# Tuning a minibinder against a SegE-like GIY-YIG protein

A methionine on one of the target's helices sat at the heart of this site, where a helix and a sheet of the binder met. The target was the putative endonuclease SegE-like GIY-YIG domain-containing protein from Enterobacteriaceae, and its partner was a 92-residue minibinder. All structures and binding effects here were computed, and it would take experiments to confirm them.

The target: MVDWLYSPDWSEDDITCGRYAGFVYVFFFPDTEEKYIGVKQIYKGIKDAKKIKESSIENGWREYKTSSKRVQDMIDSGMNYTRTILWAFPTMTEANYAEAMLIMIHSLDYNILNMAMMSKCRLPKGEQQRKMRGIIQTIEGWLN

The starting binder: GIEELVEELRGRKFKSVLELLDFILSRLVDDDDVTDVIFIFPVLSEDGRPLKIIFIFNDGDLIIVLDIHPNPDSPDPNSIIVTRVVEFKKDN

Predicted structure:
Amino acid sequence: MVDWLYSPDWSEDDITCGRYAGFVYVFFFPDTEEKYIGVKQIYKGIKDAKKIKESSIENGWREYKTSSKRVQDMIDSGMNYTRTILWAFPTMTEANYAEAMLIMIHSLDYNILNMAMMSKCRLPKGEQQRKMRGIIQTIEGWLN
Amino acid sequence: GIEELVEELRGRKFKSVLELLDFILSRLVDDDDVTDVIFIFPVLSEDGRPLKIIFIFNDGDLIIVLDIHPNPDSPDPNSIIVTRVVEFKKDN
């Protein structure tokens, strides 16, 4: 299993510092240029970083291969790949929204591995909507 | 409101899916009648079938389905057109 890469200004210490409940990520297969966008909850049963405690248990994010059987099979077959943490969020509501936005934005790309998804997301309102839009645009700059 | 949004979307072209999403979501942020939304992101087709985005408002009171295609009249591969908008309302 390859190590996680991190987008600019992010590090492993950021993921475990207690400020974040989940992150969005991308798996990239350089030989085929295929990509898979996903989301991962950092701690078991914790959807809001305000509820993180010293006793909280990590949700297997360090060795995570995605929920996609196709991506798991590609990795297990020995394809070269990278995996990058793009952005971490204080709540899973925000992380799920970011995942849904990124998948929709890339849904027409010939090299997208994501398939049908149902994503129940609360709409961010007011200033939070503008903040989330800015984050999505920043991530898009890294992915393009 | 929402009814105006539906009419403005039909046949409308955007430079990208991001621009489409910005257009829709900026209108929902400002609409006092919209409190929640659920994205349903249905099957993506590899064989050129349209992308479908389903918005469910106010716990199912209103459902809007969009069909999205690459814009055939644009050399920009990111350019899209909204080819269909279907609206379902729950009457009370």
């Amino acid at each position: 299993m390859v190590d996680w890469l991190y987008s600019p200004d992010w590090s492993e210490d950021d993921i475990t510092c207690g400020r974040y409940a989940g992150f969005v990520y991308v798996f990239f297969f350089p030989d085929t240029e295929e990509k898979y966008i996903g989301v991962k909850q950092i701690y078991k049963g914790i959807k809001d970083a305000k509820k993180i405690k010293e006793s909280s248990i990590e949700n297997g994010w360090r060795e995570y291969k995605t929920s996609s059987k196709r991506v798991q099979d590609m990795i297990d077959s020995g394809m070269n790949y990278t995996r990058t943490i793009l952005w971490a969020f204080p709540t899973m509501t925000e992380a799920n929204y970011a995942e849904a936005m990124l998948i929709m934005i890339h849904s027409l790309d010939y090299n997208i591995l994501n398939m049908a998804m149902m994503s129940k997301c609360r709409l961010p309102k007011g200033e939070q909507q503008r903040k989330m839009r800015g984050i999505i645009q920043t991530i898009e700059g890294w992915l393009n | 409101g929402i009814e105006e949004l539906v009419e403005e979307l039909r046949g409308r072209k955007f430079k990208s899916v991001l621009e489409l999403l910005d257009f829709i979501l900026s209108r929902l942020v400002d609409d006092d009648d919209v409190t929640d939304v659920i994205f349903i992101f249905p099957v993506l087709s590899e064989d050129g079938r349209p992308l479908k985005i389903i918005f469910i408002f106010n716990d199912g009171d209103l459902i809007i389905v969009l069909d999205i295609h690459p814009n055939p009249d644009s050399p920009d591969p990111n350019s899209i057109i909204v080819t269909r908008v279907v609206e379902f309302k729950k009457d009370n």

That methionine, M104, lay against binder residues L21, F39, F41 and I53. The binder's second helix covered target M101 and I105, while its second strand ran alongside a target strand bearing the positively charged K120 and R122. Each variant was built from, and compared with, the best design so far, called the reference. Every substitution was in the binder.

## 1. I80->L

We begin with I80->L, which ranked level with the reference and was set aside. In the fifth strand, isoleucine had only grazed target L108, whereas leucine settled against it. Binder V17 also reached target M104 and L108, while binder F39 left target Y97. The added hydrophobic contact brought no clear benefit.

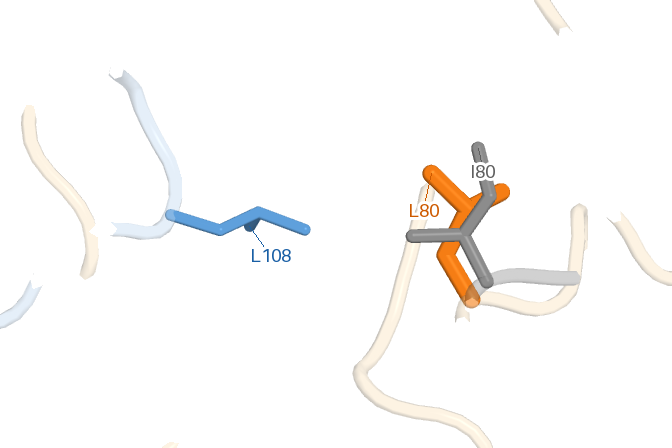
I80->L beside target L108, with the old side chain in gray, the new one in orange and the target in blue. Dashes in these pictures mark polar contacts in a single prediction; the description keeps to bonds found in a majority of the models.

## 2. L21->A and L44->I

Together, L21->A and L44->I were computed to be unfavorable, and both were dropped. Helix residue L21 had rested on target M101 and M104, which alanine hardly reached. Loop position 44 still met target M115, but binder D36 lost its salt bridge to target R122. A gap over the methionines was a plausible cause, although neither substitution was tested alone.

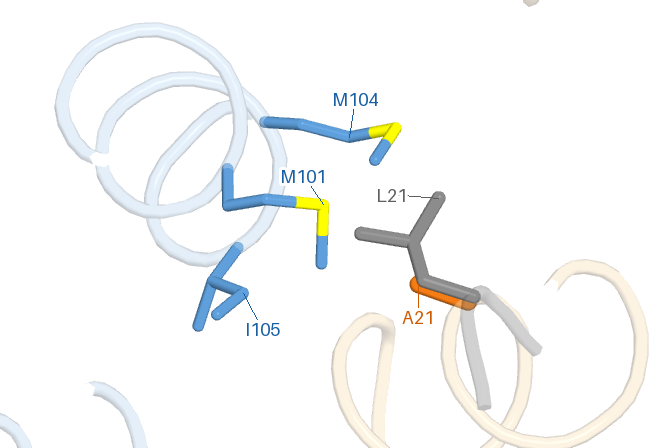
L21->A facing target M101, M104 and I105.

## 3. I38->L

I38->L was predicted to be harmless, without displacing the reference. This second-strand position kept its contact with target K120 and added S119, while binder L44 slipped off target M115. Rearranging the branches of a nonpolar side chain apparently mattered little here.

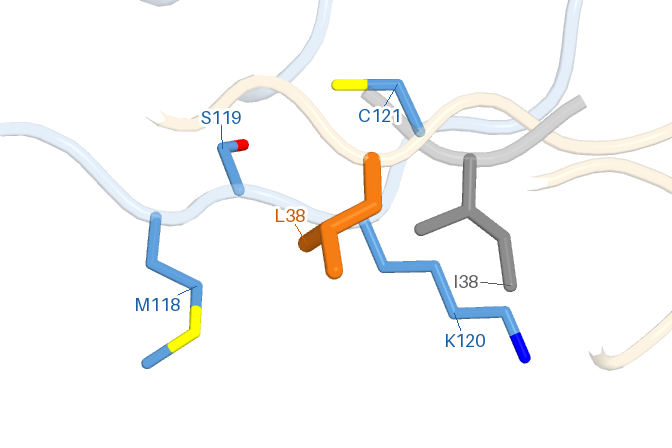
I38->L along target M118, S119, K120 and C121.

## 4. F39->Y

The ranking hardly moved with F39->Y, so phenylalanine stayed. Tyrosine still touched target M104 and C121, but gave up Y97 and the backbone hydrogen bond to S119. The backbone bond between binder F41 and target M117 also disappeared. The contacts did not explain why these losses were tolerated.

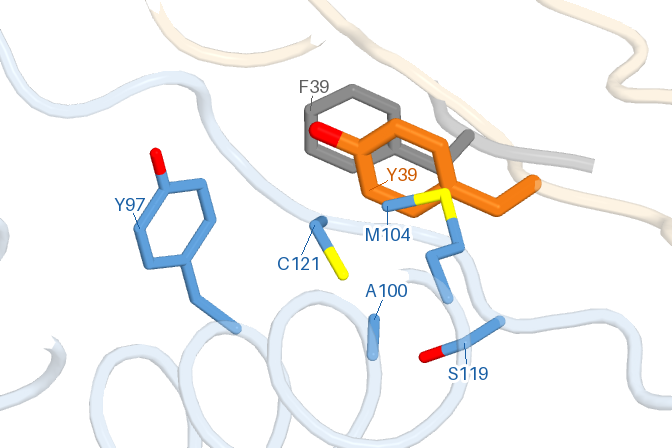
F39->Y among target Y97, M104, S119 and C121.

## 5. F39->M

At the same position, F39->M was computed to be neutral and was not retained. Of the ring's target partners, methionine kept only M104. Backbone bonds to target K125 and M117 went too, while binder L25 gained target L123. An aromatic ring seemed dispensable at position 39.

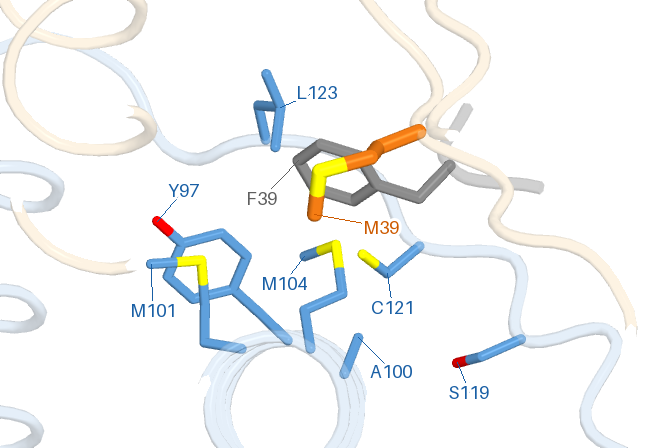
F39->M with target Y97, M104, C121 and L123.

## 6. G48->K

G48->K ranked higher and became the reference. Neither glycine nor lysine held a lasting contact with the target from this loop, so direct contacts offered no explanation. Lysine might have restricted the loop's flexibility or improved the charge balance of an acidic binder.

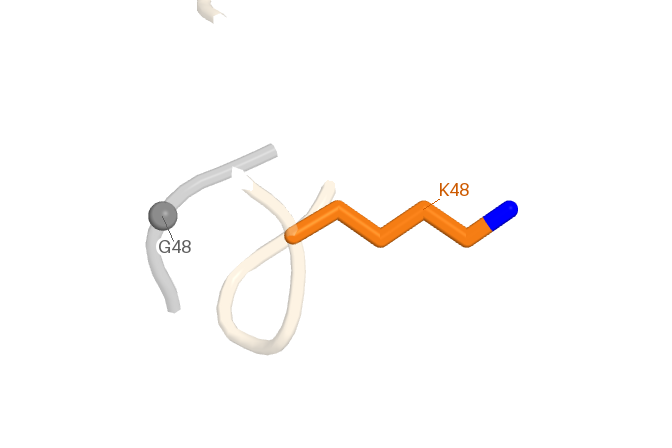
G48->K, with no target residue near enough to be drawn.

## 7. V29->Q and D36->E

Combining V29->Q with D36->E made no appreciable predicted difference, and the reference stood. On the second helix, glutamine met target Q129 just as valine had. Loop residue D36 had leaned on target K120 and formed a salt bridge with R122; glutamate bridged to K120 instead. Exchanging positive partners may have been an even trade.

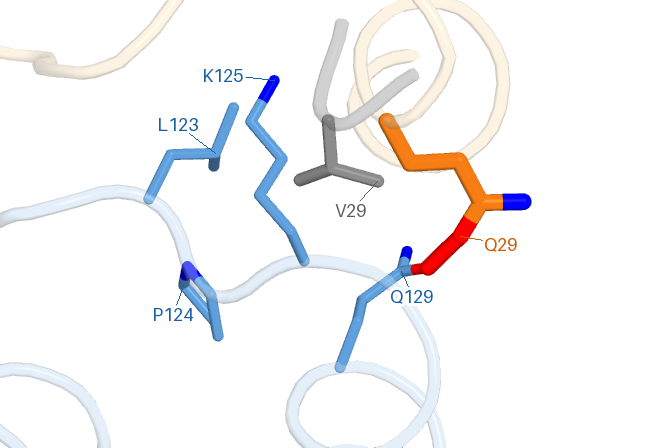
V29->Q near target L123, K125 and Q129.

## 8. L18->Y

With L18->Y, the design was expected to bind about as well as the reference, which remained in place. Tyrosine preserved this helix position's contact with target I105, reached I136 and hydrogen-bonded to the backbone of R133. The cost of taking its hydroxyl out of water may have offset those additions.

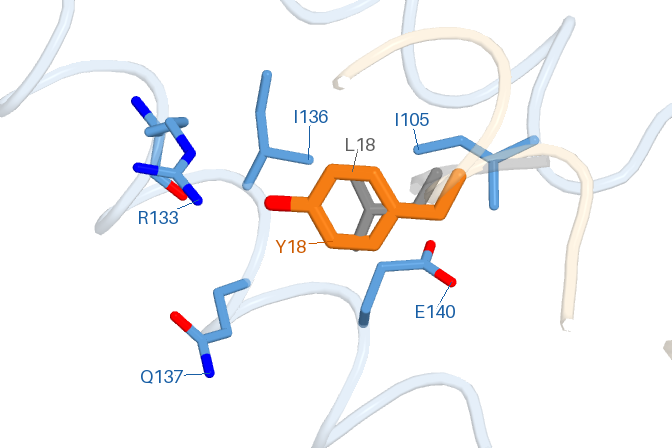
L18->Y beside target I105, R133 and I136.

## 9. L21->V and F41->A

The variant carrying L21->V and F41->A was expected to be a weaker binder and was discarded. Valine held target M101 but lost M104. On the second strand, alanine retained target M104 and the backbone bond to M117, yet lost the ring's packing against I103 and M117. Both substitutions removed hydrophobic bulk, which probably left the patch underfilled, though their effects could not be separated.

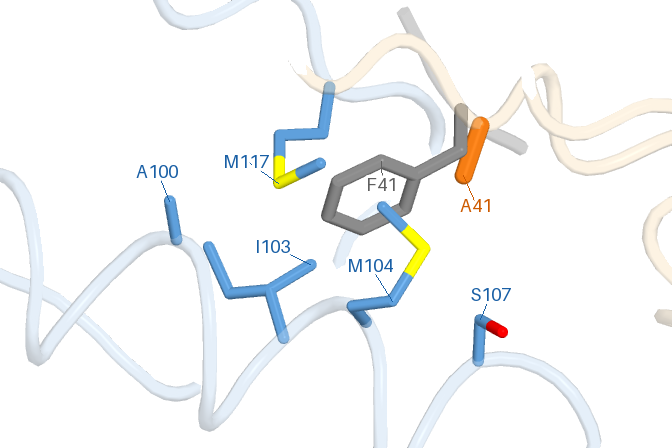
F41->A opposite target I103, M104 and M117.

## 10. D36->L and I68->L

D36->L with I68->L ranked lower and went no further. Position 36 exchanged target K120 and the R122 salt bridge for contacts with C121 and L123, including a backbone bond to C121. Position 68, in the fourth strand, still only brushed target L108. The binder also shifted, taking its L25 off target M101, so the lost charge was just one possible cause.

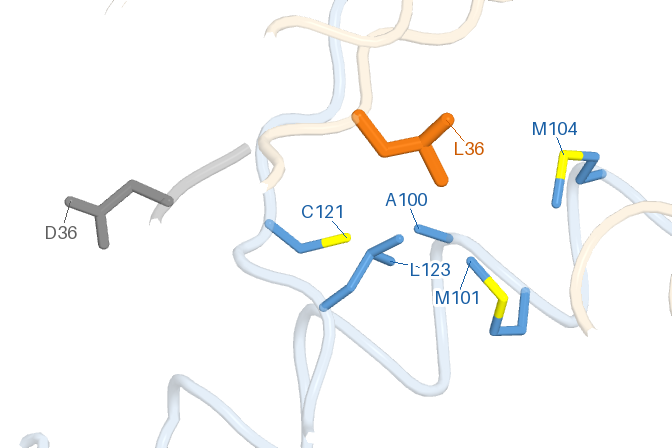
D36->L near target M104, C121 and L123, with the old binder laid onto the new pose.

## 11. D36->W and E46->F

The pair D36->W and E46->F was predicted to be harmless but was not adopted. Like leucine, tryptophan traded the salt bridge for target C121 and L123, while loop position 46 had no stable target contact before or after. This suggested that a negative charge at position 36 was not essential.

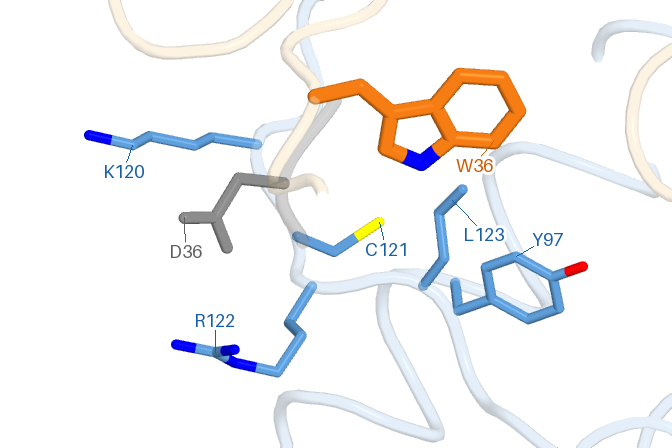
D36->W with target K120, C121, R122 and L123.

## 12. P42->A

P42->A was computed to be favorable and joined K48 in the reference. Proline had skimmed target A116, and alanine made only light contact with M115 and A116. Next door, however, binder F41 gained target S107, N114 and M115. Proline constrains the backbone and lacks an amide hydrogen, so removing it probably let the second strand fit more comfortably.

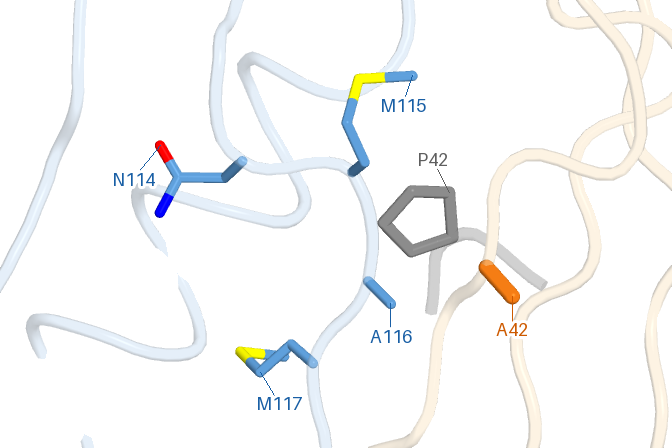
P42->A alongside target N114, M115, A116 and M117.

## 13. I38->G and A42->L

Taken together, I38->G and A42->L were predicted to be harmful, and neither was kept. Isoleucine had lain across target M118 and K120, whereas glycine scarcely met that strand. Leucine at 42 engaged target M115 and A116 no more than alanine had. Lost packing and glycine's flexibility were plausible causes, though leucine could have contributed.

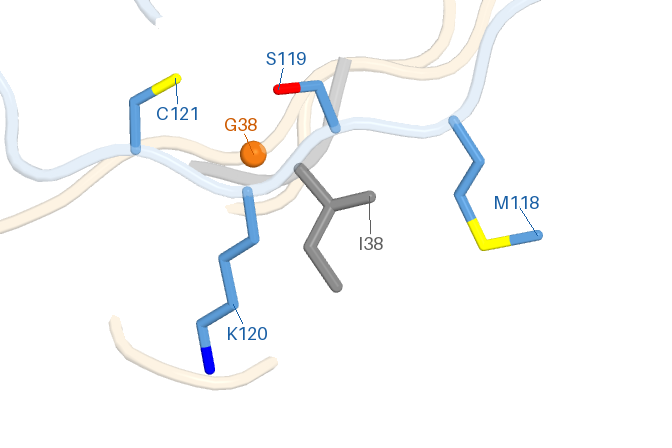
I38->G across from target M118, S119, K120 and C121.

## 14. I38->D and F39->I

I38->D plus F39->I gave what was expected to be a stronger binder, and both entered the reference. Aspartate gave up target M118 but formed salt bridges with K120 and R122. Isoleucine at 39 kept target M104 and C121, released Y97 and A100, and moved its backbone bond from S119 to C121.

The binder shifted as well, bringing its D30 into a salt bridge with target R130. An acid facing positive charges, next to a strand-favoring hydrophobic residue, offered a reasonable explanation, but the credit belonged to the pair.

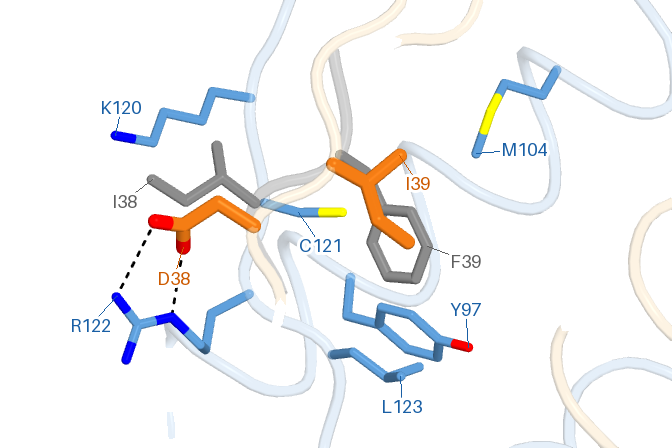
F39->I and I38->D with target M104, K120, C121 and R122, the old binder superimposed on the new pose.

## 15. L18->Y and V37->L

Pairing L18->Y with V37->L lowered the ranking, so the reference held. Tyrosine again added target I136. Leucine at 37 still touched target L123 but lost valine's backbone bond to it, and binder D30 parted from target R130, despite new contacts further along the strand. Since tyrosine alone had been neutral, suspicion fell on leucine, although that earlier test used a different reference.

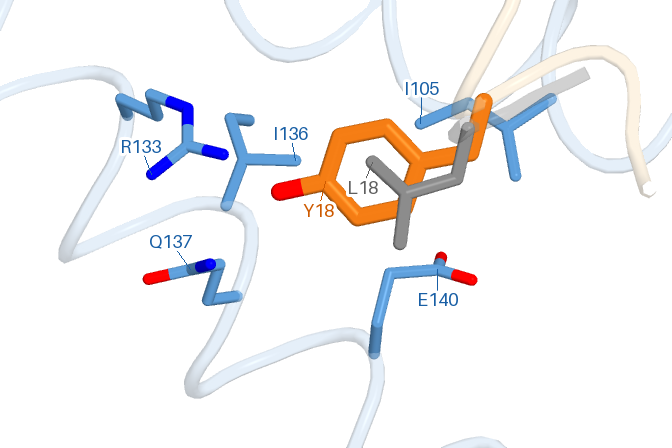
L18->Y amid target I105, R133, I136 and Q137.

## 16. L51->M

L51->M was computed to be strongly unfavorable and was rejected. From the third strand, leucine had contacted target M104 and L108; methionine kept both and added S107. Elsewhere, binder L25, V29 and I39 lost target M101, R130 and C121, respectively. The longer side chain may have unsettled the wider interface, though its own contacts did not explain so large a drop.

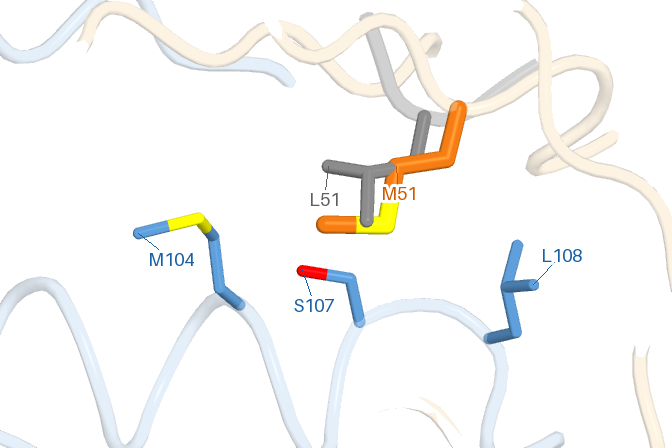
L51->M against target M104, S107 and L108.

## 17. S26->D

S26->D ranked about even with the reference and was left out. Serine on the second helix had no persistent target partner, while aspartate formed a salt bridge with target R133. Meanwhile, binder L25, V29 and L51 lost target M101, R130 and M104, respectively, which perhaps cancelled any gain.

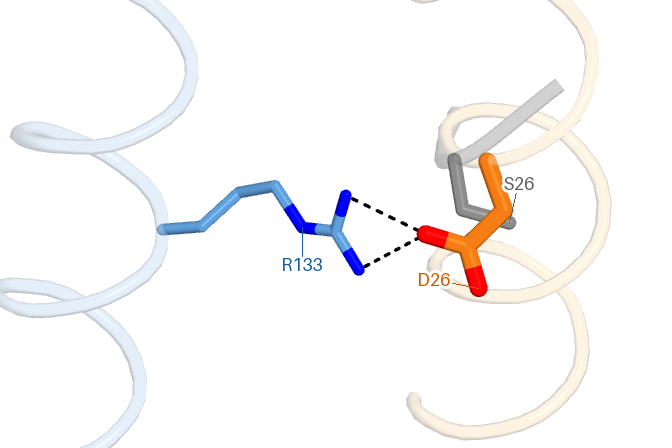
S26->D next to target R133.

## What the predictions favored

The best design came from variant 14. It carried I38->D, F39->I, P42->A and G48->K, and it ranked far higher than the start, with a confidently predicted interface.

Its sequence: GIEELVEELRGRKFKSVLELLDFILSRLVDDDDVTDVDIIFAVLSEDKRPLKIIFIFNDGDLIIVLDIHPNPDSPDPNSIIVTRVVEFKKDN

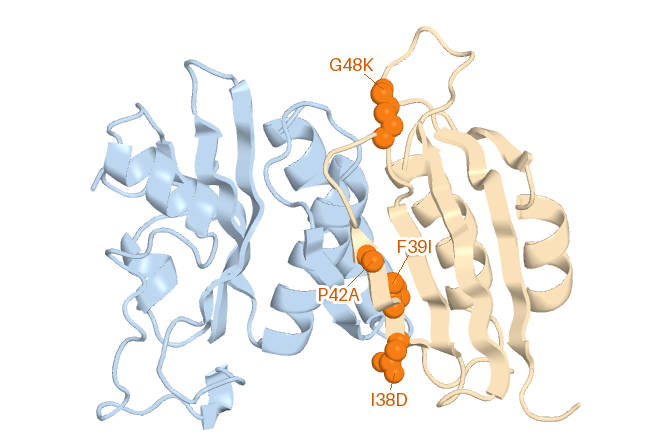
The final complex, with the target in pale blue, the binder in pale orange and the side chains that differ from the start as orange spheres.

The predictions favored a close hydrophobic cover over target M104 and its neighbors, supplied by binder L21, L25, I39, F41, L51 and I53. Beside it, they favored a proline-free strand from V37 to V43, hydrogen-bonded to the target's backbone. Aspartate at 38, introduced with isoleucine at 39, complemented target K120 and R122, while binder D22 and D30 met target R133 and R130. Lysine was preferred to glycine at 48, even without touching the target.

The clearest thing to avoid, by these predictions, was methionine at 51. Smaller side chains at 21 and 41, glycine at 38 and leucine at 36 or 37 also deserved caution, although each was tested only alongside another substitution. Extra contacts at 18, 26 and 80 brought no predicted gain. Overall, the modelled target preferred a filled hydrophobic center and a well-paired strand, with acids facing its positive charges.